# Exploring a minibinder for a DUF2087 protein

The target is a DUF2087 domain-containing protein from Desulfovibrionaceae, possibly just one domain of it.

Target sequence: MSRTNLPLTINDVSAFSRNLRRQLETAERIPGHVEMMNLLAKAGGYKNFQHLKSEQLPAPREQETATIDLKRVLNATRYFNLNGQLERWPKKYNQRILCLWVLWSRIPARETMNELELDERLILAHKFCDHTMLRRWMVDEKMLSRTPDGREYRRIETRPPLEAVELIKRITH

Starting binder, 73 residues: NDDDEEDAEDRARYRLQLIPLAAAAGGRRRRIIIILSYEEDDDDDLTAEEFRRANFNQLRRLLRQTQRILRNQ

Modelled complex:
């Protein structure tokens, strides 16, 4: 499942702050996922989370594209060891993509290489012995191009997403 | 971590971003937008209880942010 982004417009911050404080103070235990969503919706003046979702029409979307989710970046660092090698293959697609951008950053720009040269780099970049899968993912995700005869590979020069750039910085000194 | 049978819904990771709105058209009351982002993350080392605690702390942080906005009138 991809990330869910839901805007909640609060027309009266004072009322919201009072309502949120009240609900947090009366909570008998740490709320679970559904309870937390309903708590936010009620503090914002909605009946519940489903009411909030039904009322969400798109506002300007520039806020979502400008924000780096630092926790997603930090979580992705857990897949790399101290030598910067990918130690595990994530289960979540978005985490896989972030990790693949780190591998992409280590492939020389604007250089043609054969499969052996590419594979040597991928083998050195990870620890779970599946460079063939990594190569396939990177071609499928348009990070590498391959000639039809499979003899030549090149890095596709595309700007990584901001979260990937931050991850690369943290894994690479 | 061989006992990862916790409810996937309770393992959601939340991000709450507060965006202050300008006082449009003479704004009588302070207004904000809260962007709620979440996704399930069953590859995390955290238990469902640790996820819930982290998400609860996001709500407490949000409350503090609203209180700061109200003070900085």
């Amino acid at each position: 499942m991809s990330r869910t982004n839901l805007p909640l417009t609060i027309n009266d911050v004072s009322a919201f702050s009072r309502n949120l404080r009240r609900q947090l103070e009366t909570a008998e235990r740490i709320p679970g996922h559904v309870e937390m969503m309903n708590l936010l919706a009620k503090a914002g003046g909605y009946k519940n989370f489903q009411h909030l979702k039904s009322e969400q029409l798109p506002a300007p979307r520039e806020q979502e594209t400008a924000t780096i989710d630092l926790k997603r970046v930090l979580n992705a660092t857990r897949y790399f060891n101290l030598n910067g090698q990918l130690e595990r293959w994530p289960k979540k697609y978005n985490q896989r993509i972030l990790c693949l951008w780190v591998l992409w950053s280590r492939i020389p720009a604007r250089e043609t290489m054969n499969e052996l040269e590419l594979d040597e780099r991928l083998i050195l970049a990870h620890k779970f012995c599946d460079h063939t899968m990594l190569r396939r993912w990177m071609v499928d995700e348009k990070m590498l191009s391959r000639t039809p005869d499979g003899r030549e590979y090149r890095r596709i020069e595309t700007r990584p997403p901001l979260e990937a750039v931050e991850l690369i910085k943290r894994i690479t000194h | 971590n061989d006992d990862d049978e916790e409810d996937a819904e309770d393992r959601a990771r939340y991000r709450l971003q507060l965006i202050p709105l300008a006082a449009a058209a003479g704004g009588r009351r302070r207004r904000i937008i809260i962007i709620l982002s979440y996704e399930e993350d069953d590859d995390d080392d955290l238990t469902a209880e640790e996820f819930r605690r982290a998400n609860f702390n996001q709500l407490r942080r949000l409350l503090r942010q609203t209180q700061r906005i109200l003070r900085n009138q």

The binder's second strand pairs with the target strand spanning T4 to I10. Its helix lies against the target's helical residues, including V13, F16, L20 and M36, and its first strand meets target H33. All structures and outcomes here are computed, with changes in binding reflecting how a model rates each variant's interface.

Each step is made from, and compared with, the running best. Substitutions always refer to the binder.

## Step 1: E40Q and F56Y

What comes of pairing E40Q, on the second strand, with F56Y in the helix?

Prediction: The rank is about the same, and neither is kept. Q40 only grazes the target. Y56 preserves phenylalanine's packing against target L24 and I30 but loses P31, so the added hydroxyl brings no evident benefit.

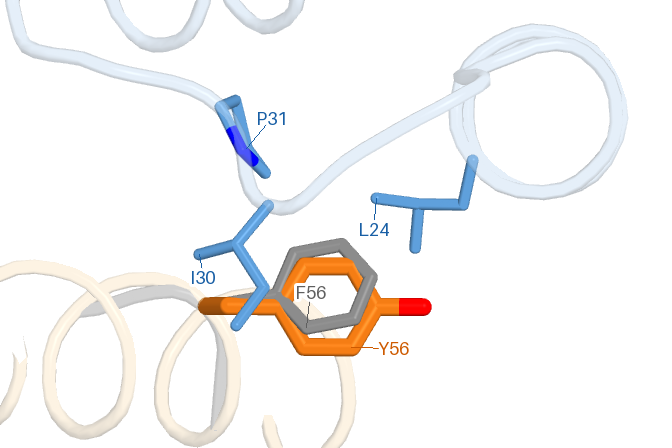
F56Y beside target L24, I30 and P31, with the old side chain gray, the new one orange and target residues blue. Each close-up shows one of several predicted models, with close polar atoms joined by dashes; the text follows the consensus of the predictions, so the two can differ.

## Step 2: Y14V

How does the first strand respond to the smaller side chain of Y14V?

Prediction: Binding is expected to hold steady, and Y14 stays. Valine gives up tyrosine's hydrogen bonds to target H33 but still packs against H33, M36 and M37. A new backbone hydrogen bond to target R78 may compensate.

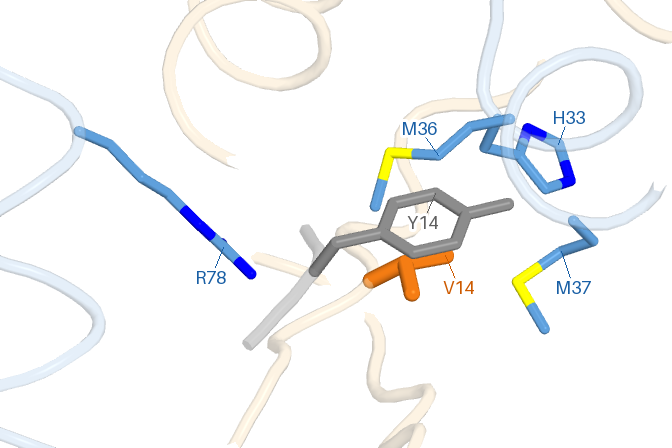
Y14V with target H33, M36, M37 and R78.

## Step 3: N55L

What happens when N55L makes a polar helix position hydrophobic?

Prediction: The variant ranks level and is set aside. Leucine adds target M37 to the existing M36 contact, but the pose shifts and binder Y14 loses M36, possibly cancelling the gain.

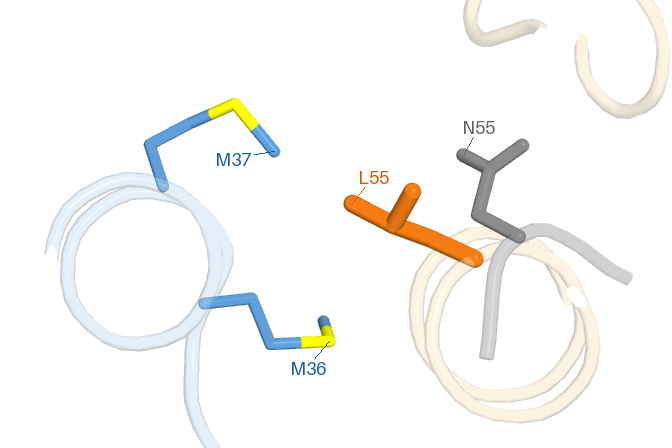
N55L with target M36 and M37.

## Step 4: R30N

What does R30N do in the loop before the second strand?

Prediction: Little changes in rank, so R30 remains. Asparagine still packs against target V13, though the backbone hydrogen bond to it disappears. This contact does not seem to require arginine.

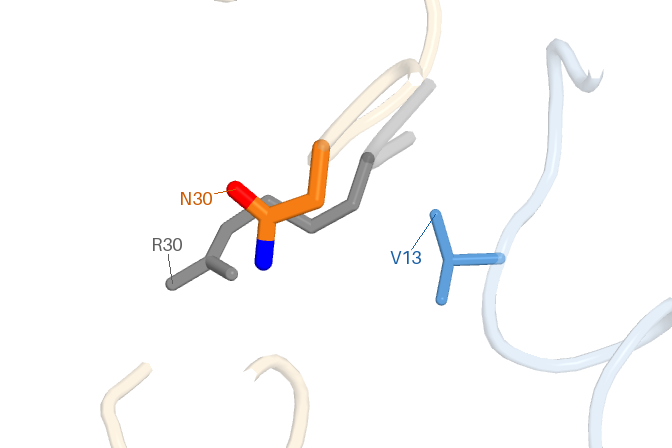
R30N with target V13.

## Step 5: L63N

How does the helix fare with the short, polar side chain of L63N?

Prediction: The substitution is predicted to diminish binding and is dropped. Leucine spans target S17, L20 and R21, while asparagine reaches only L20, probably leaving this patch poorly covered.

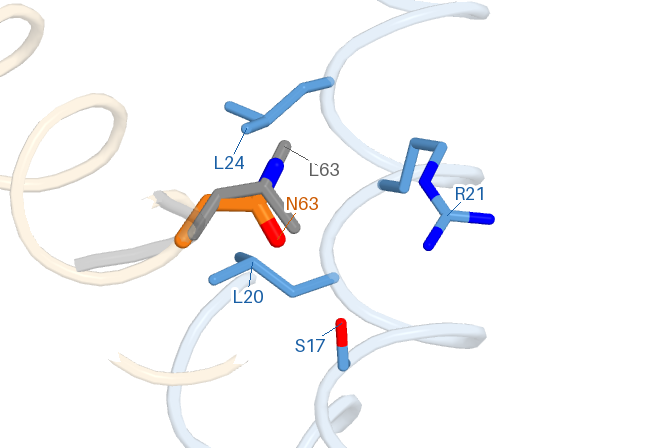
L63N with target S17, L20, R21 and L24.

## Step 6: R52M

What follows when R52M removes a charge early in the helix?

Prediction: The design ranks lower, and arginine stays. Arginine lies against target P31 and G32; in a shifted pose, methionine touches I30, G32 and W137 instead. Arginine's long, polar-tipped side chain may suit this loop better.

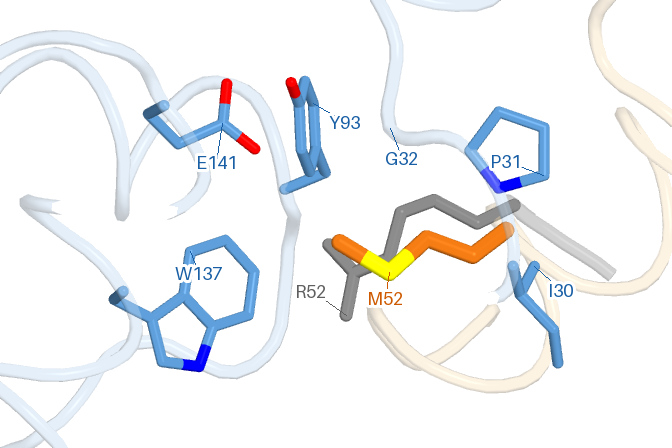
R52M with target I30, P31, G32 and W137.

## Step 7: L59K

What is the effect of L59K, midway along the helix?

Prediction: The variant ranks far lower and is discarded. Leucine nestles among target L24, M36, L39 and L40, whereas with lysine the model cannot place the binder reliably. Burying a charge in this hydrophobic pocket is the likely problem.

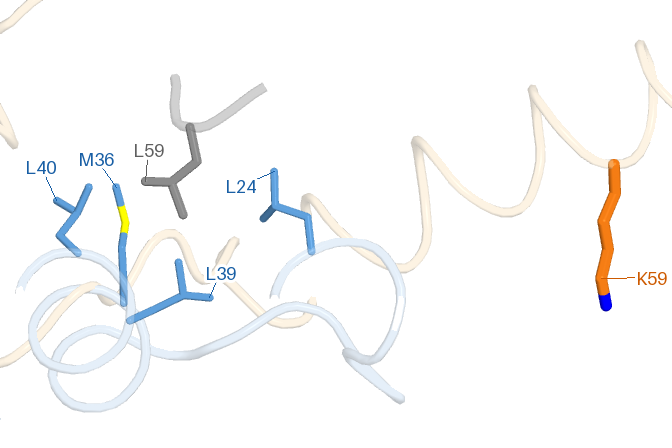
L59K laid onto the earlier pose, with target L24, M36, L39 and L40.

## Step 8: Q67W

What does a large aromatic ring, Q67W, do later in the helix?

Prediction: Modelled binding diminishes, so Q67 is retained. Glutamine brushes target S17 and R21, but tryptophan finds no stable partner and the pose moves. Its bulk seems to add no useful packing.

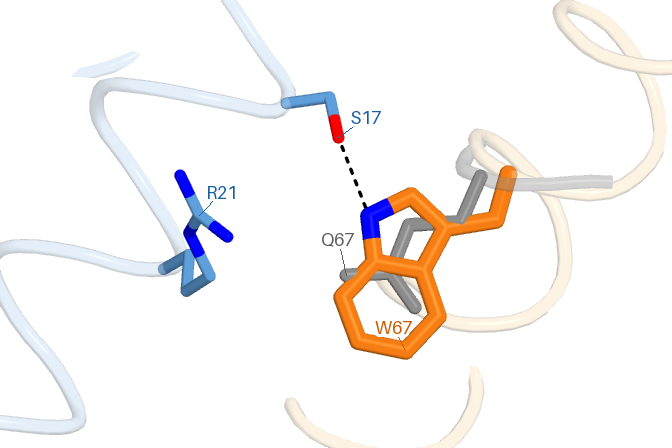
Q67W with target S17 and R21.

## Step 9: I33R

How does a positive charge on the second strand, I33R, compare?

Prediction: It is predicted to boost binding, and the variant becomes the running best. Isoleucine only skims target P7, L8 and T9, while arginine packs against P7. Binder D42 also gains a salt bridge to target K92, and binder L63 reaches target L24, so the benefit may be partly indirect.

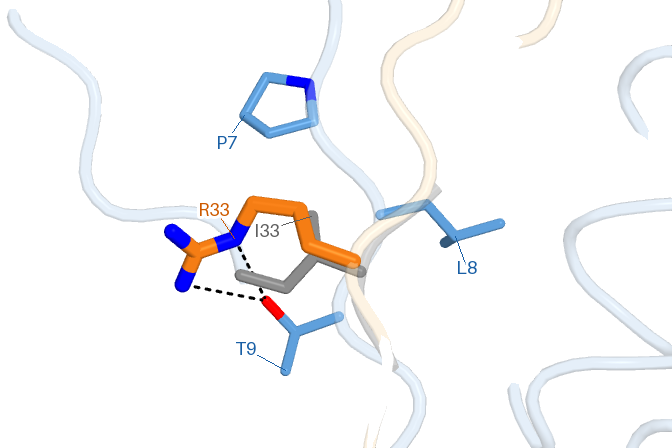
I33R with target P7, L8 and T9.

## Step 10: E5L and R52F

What results from combining E5L, in the opening loop, with R52F in the helix?

Prediction: The pair ranks far lower, and both are dropped. Position 5 has no lasting target contact either way. In the running best, R52 hydrogen-bonds to the backbone of target I30; phenylalanine cannot, and it also loses target G32 as the pose shifts. This echoes R52M, although E5L may contribute.

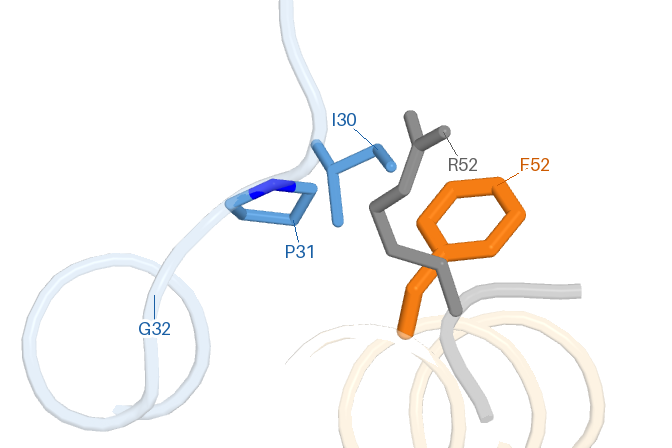
R52F with target I30, P31 and G32.

## Step 11: L63N

What does L63N do now that the binder carries R33?

Prediction: Expected binding diminishes sharply, and leucine stays. Asparagine again holds only target L20, surrendering S17, R21 and now L24 too. New polar contacts elsewhere apparently cannot make up the loss.

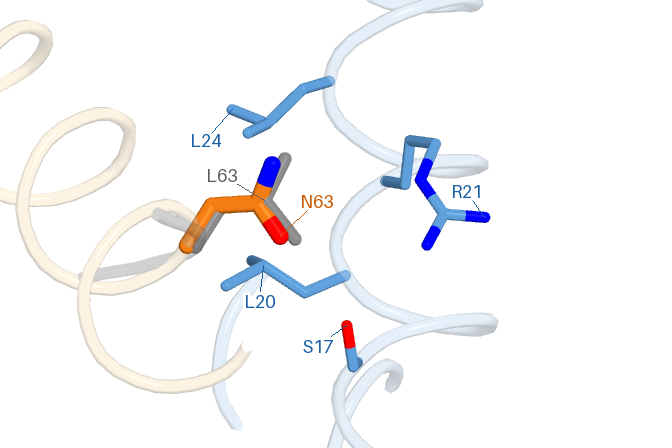
L63N with target S17, L20, R21 and L24.

## Step 12: T66G

What happens when T66G removes a helix side chain?

Prediction: The rank falls steeply, so T66 remains. Threonine packs against target V13 and F16 and hydrogen-bonds to S17, while glycine hardly meets the surface. Glycine may also loosen the helix, consistent with binder L62 and L63 losing some packing.

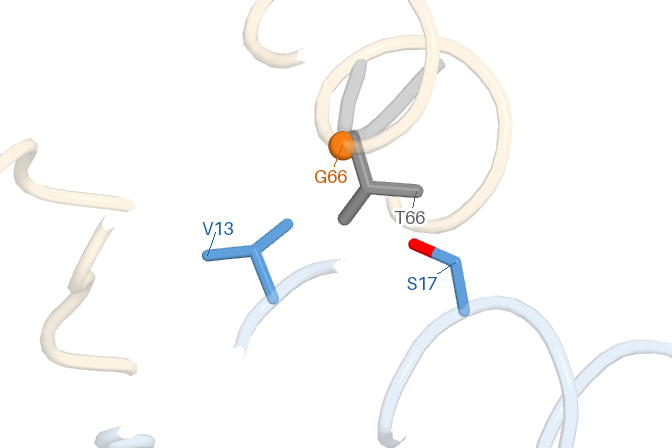
T66G with target V13 and S17.

## Step 13: L21F

How does L21F play out in the loop after the first strand?

Prediction: The rank barely moves, and the substitution is left behind. Leucine is only faintly in touch with target T9, and phenylalanine settles against nothing on the target, suggesting a peripheral position.

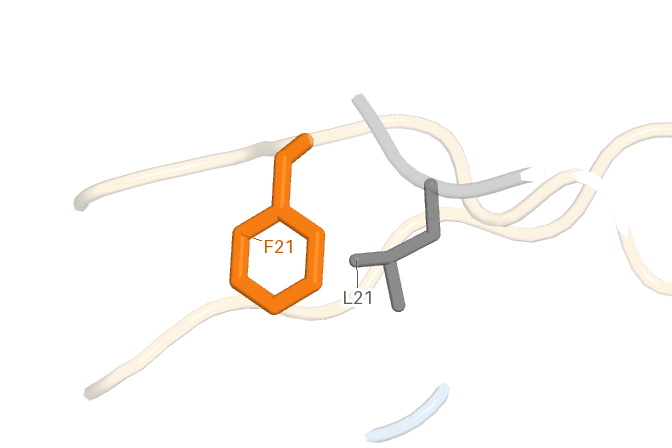
Close-up of L21F, with no target residue near enough to draw.

## Step 14: E40Y

What does E40Y bring to the end of the second strand?

Prediction: The variant ranks higher and becomes the running best. Glutamate grazes target M1 and K92, and tyrosine grazes M1 and H33, which explains little. The shifted pose may matter more: binder A12 gains target H33, Y14 gains target M37, and E39 forms a salt bridge with target R3, though the bridge from binder D42 is lost.

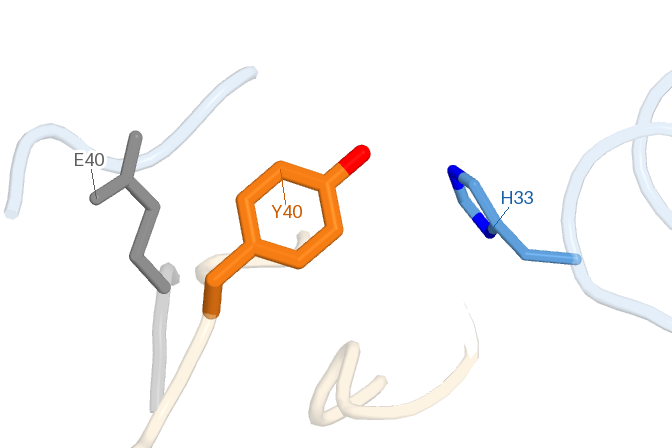
E40Y with target H33.

## Step 15: A12M and L63Q

How do A12M, on the first strand, and L63Q, in the helix, fare together?

Prediction: The pair is predicted to boost binding, and both join the running best. Methionine packs against target H33, as alanine does. Glutamine loses target L24 but keeps L20 and R21 and hydrogen-bonds to S17. Being longer than asparagine, it may bridge this partly polar patch better. Neither substitution is tested alone, so the credit cannot be assigned.

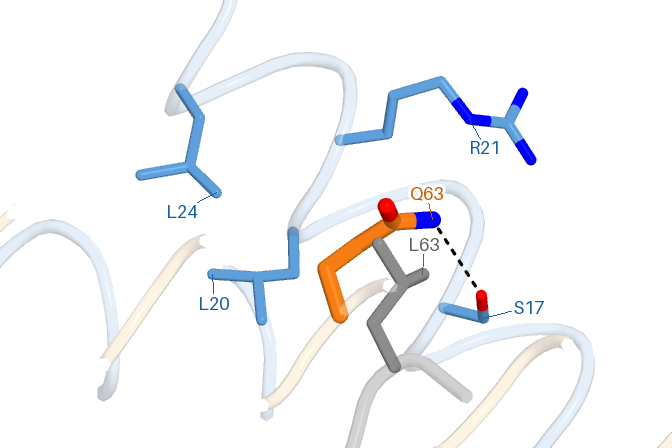
L63Q with target S17, L20, R21 and L24.

## Step 16: L70I

Does rearranging a side chain's branching, with L70I near the helix end, matter?

Prediction: Computed binding is essentially unchanged, and leucine stays. Both residues pack against target V13 and S14, so either hydrophobic shape seems acceptable.

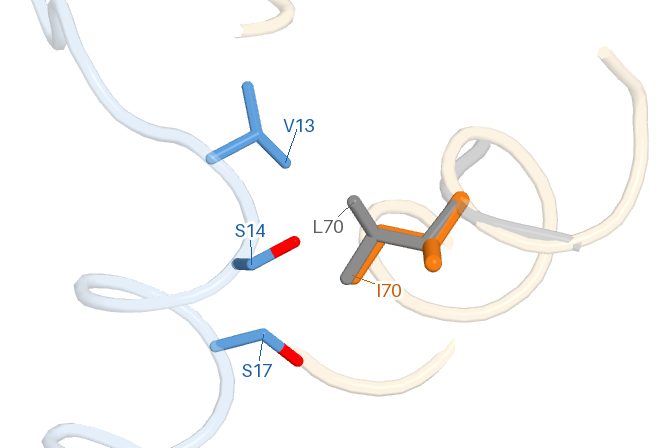
L70I with target V13, S14 and S17.

## Step 17: L36Y

What happens with L36Y in the middle of the second strand?

Prediction: The design ranks far lower and is discarded. Leucine packs against target L6 and M37. Tyrosine keeps the backbone pairing with L6 but loses that packing, reaching target H33, M36, M37 and L40 and hydrogen-bonding to H33. Binder Y14 meanwhile loses its H33 hydrogen bond and M37 packing, suggesting that the rings compete for space.

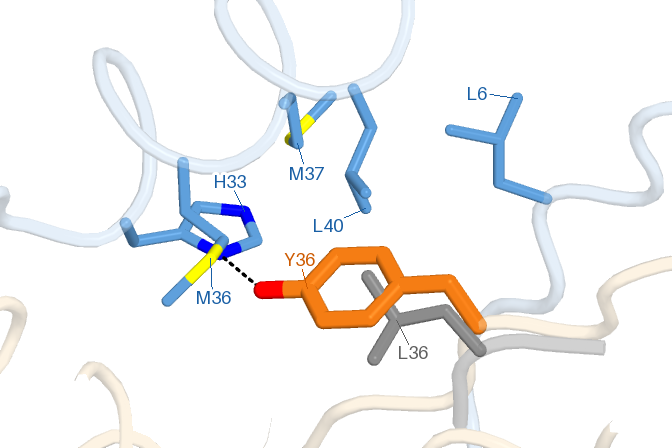
L36Y with target L6, H33, M36, M37 and L40.

## Step 18: Y14V and L21Y

What comes of Y14V on the first strand together with L21Y in the following loop?

Prediction: Binding is predicted to diminish, and neither is kept. In a shifted pose, valine retains target M36 and M37 but loses H33 entirely, while Y21 finds no steady partner. Y14V alone is neutral in step 2, so the drop could reflect the changed background, L21Y or both.

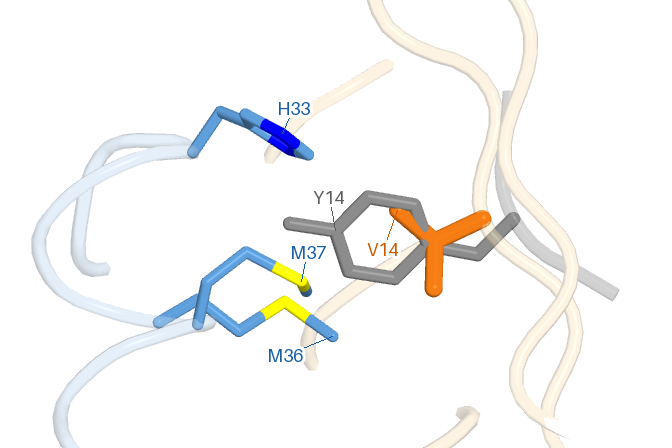
Y14V with target H33, M36 and M37.

## The resulting design

The overall best comes from step 15 and carries A12M, I33R, E40Y and L63Q. It ranks far higher than the start, with a confidently predicted interface.

Final binder: NDDDEEDAEDRMRYRLQLIPLAAAAGGRRRRIRIILSYEYDDDDDLTAEEFRRANFNQLRRLQRQTQRILRNQ

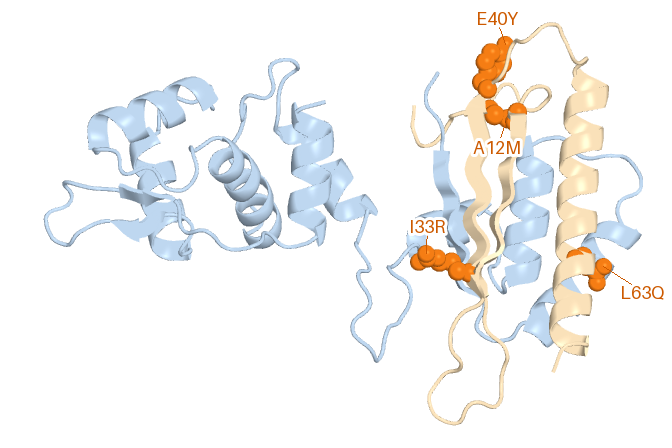
The final complex, with the target pale blue, the binder pale orange and side chains that differ from the start as orange spheres.

## What this target wants

The predictions favor a binder whose I32, I34, L36 and Y38 pair through their backbones with target I10, L8, L6 and T4. Along that strand, they prefer arginine at 33, tyrosine at 40 and a compact leucine at 36. Nearby, binder M12 and Y14 cover target H33, though valine can stand in at 14 in the starting design.

On the helix, they favor hydrophobic L59 against target M36, flanked by F56 and L62, with leucine or isoleucine at 70. Polar groups fit where the target offers partners: R52 beside the loop spanning target I30 to G32, and T66 at target S17. Position 63 appears to need reach, supplied by leucine or, alongside M12, glutamine.

The predictions argue against lysine at 59, asparagine at 63, glycine at 66, hydrophobic replacements at 52, and the bulk of tyrosine at 36 or tryptophan at 67. Extra contacts count for little if they appear to displace a neighbor's.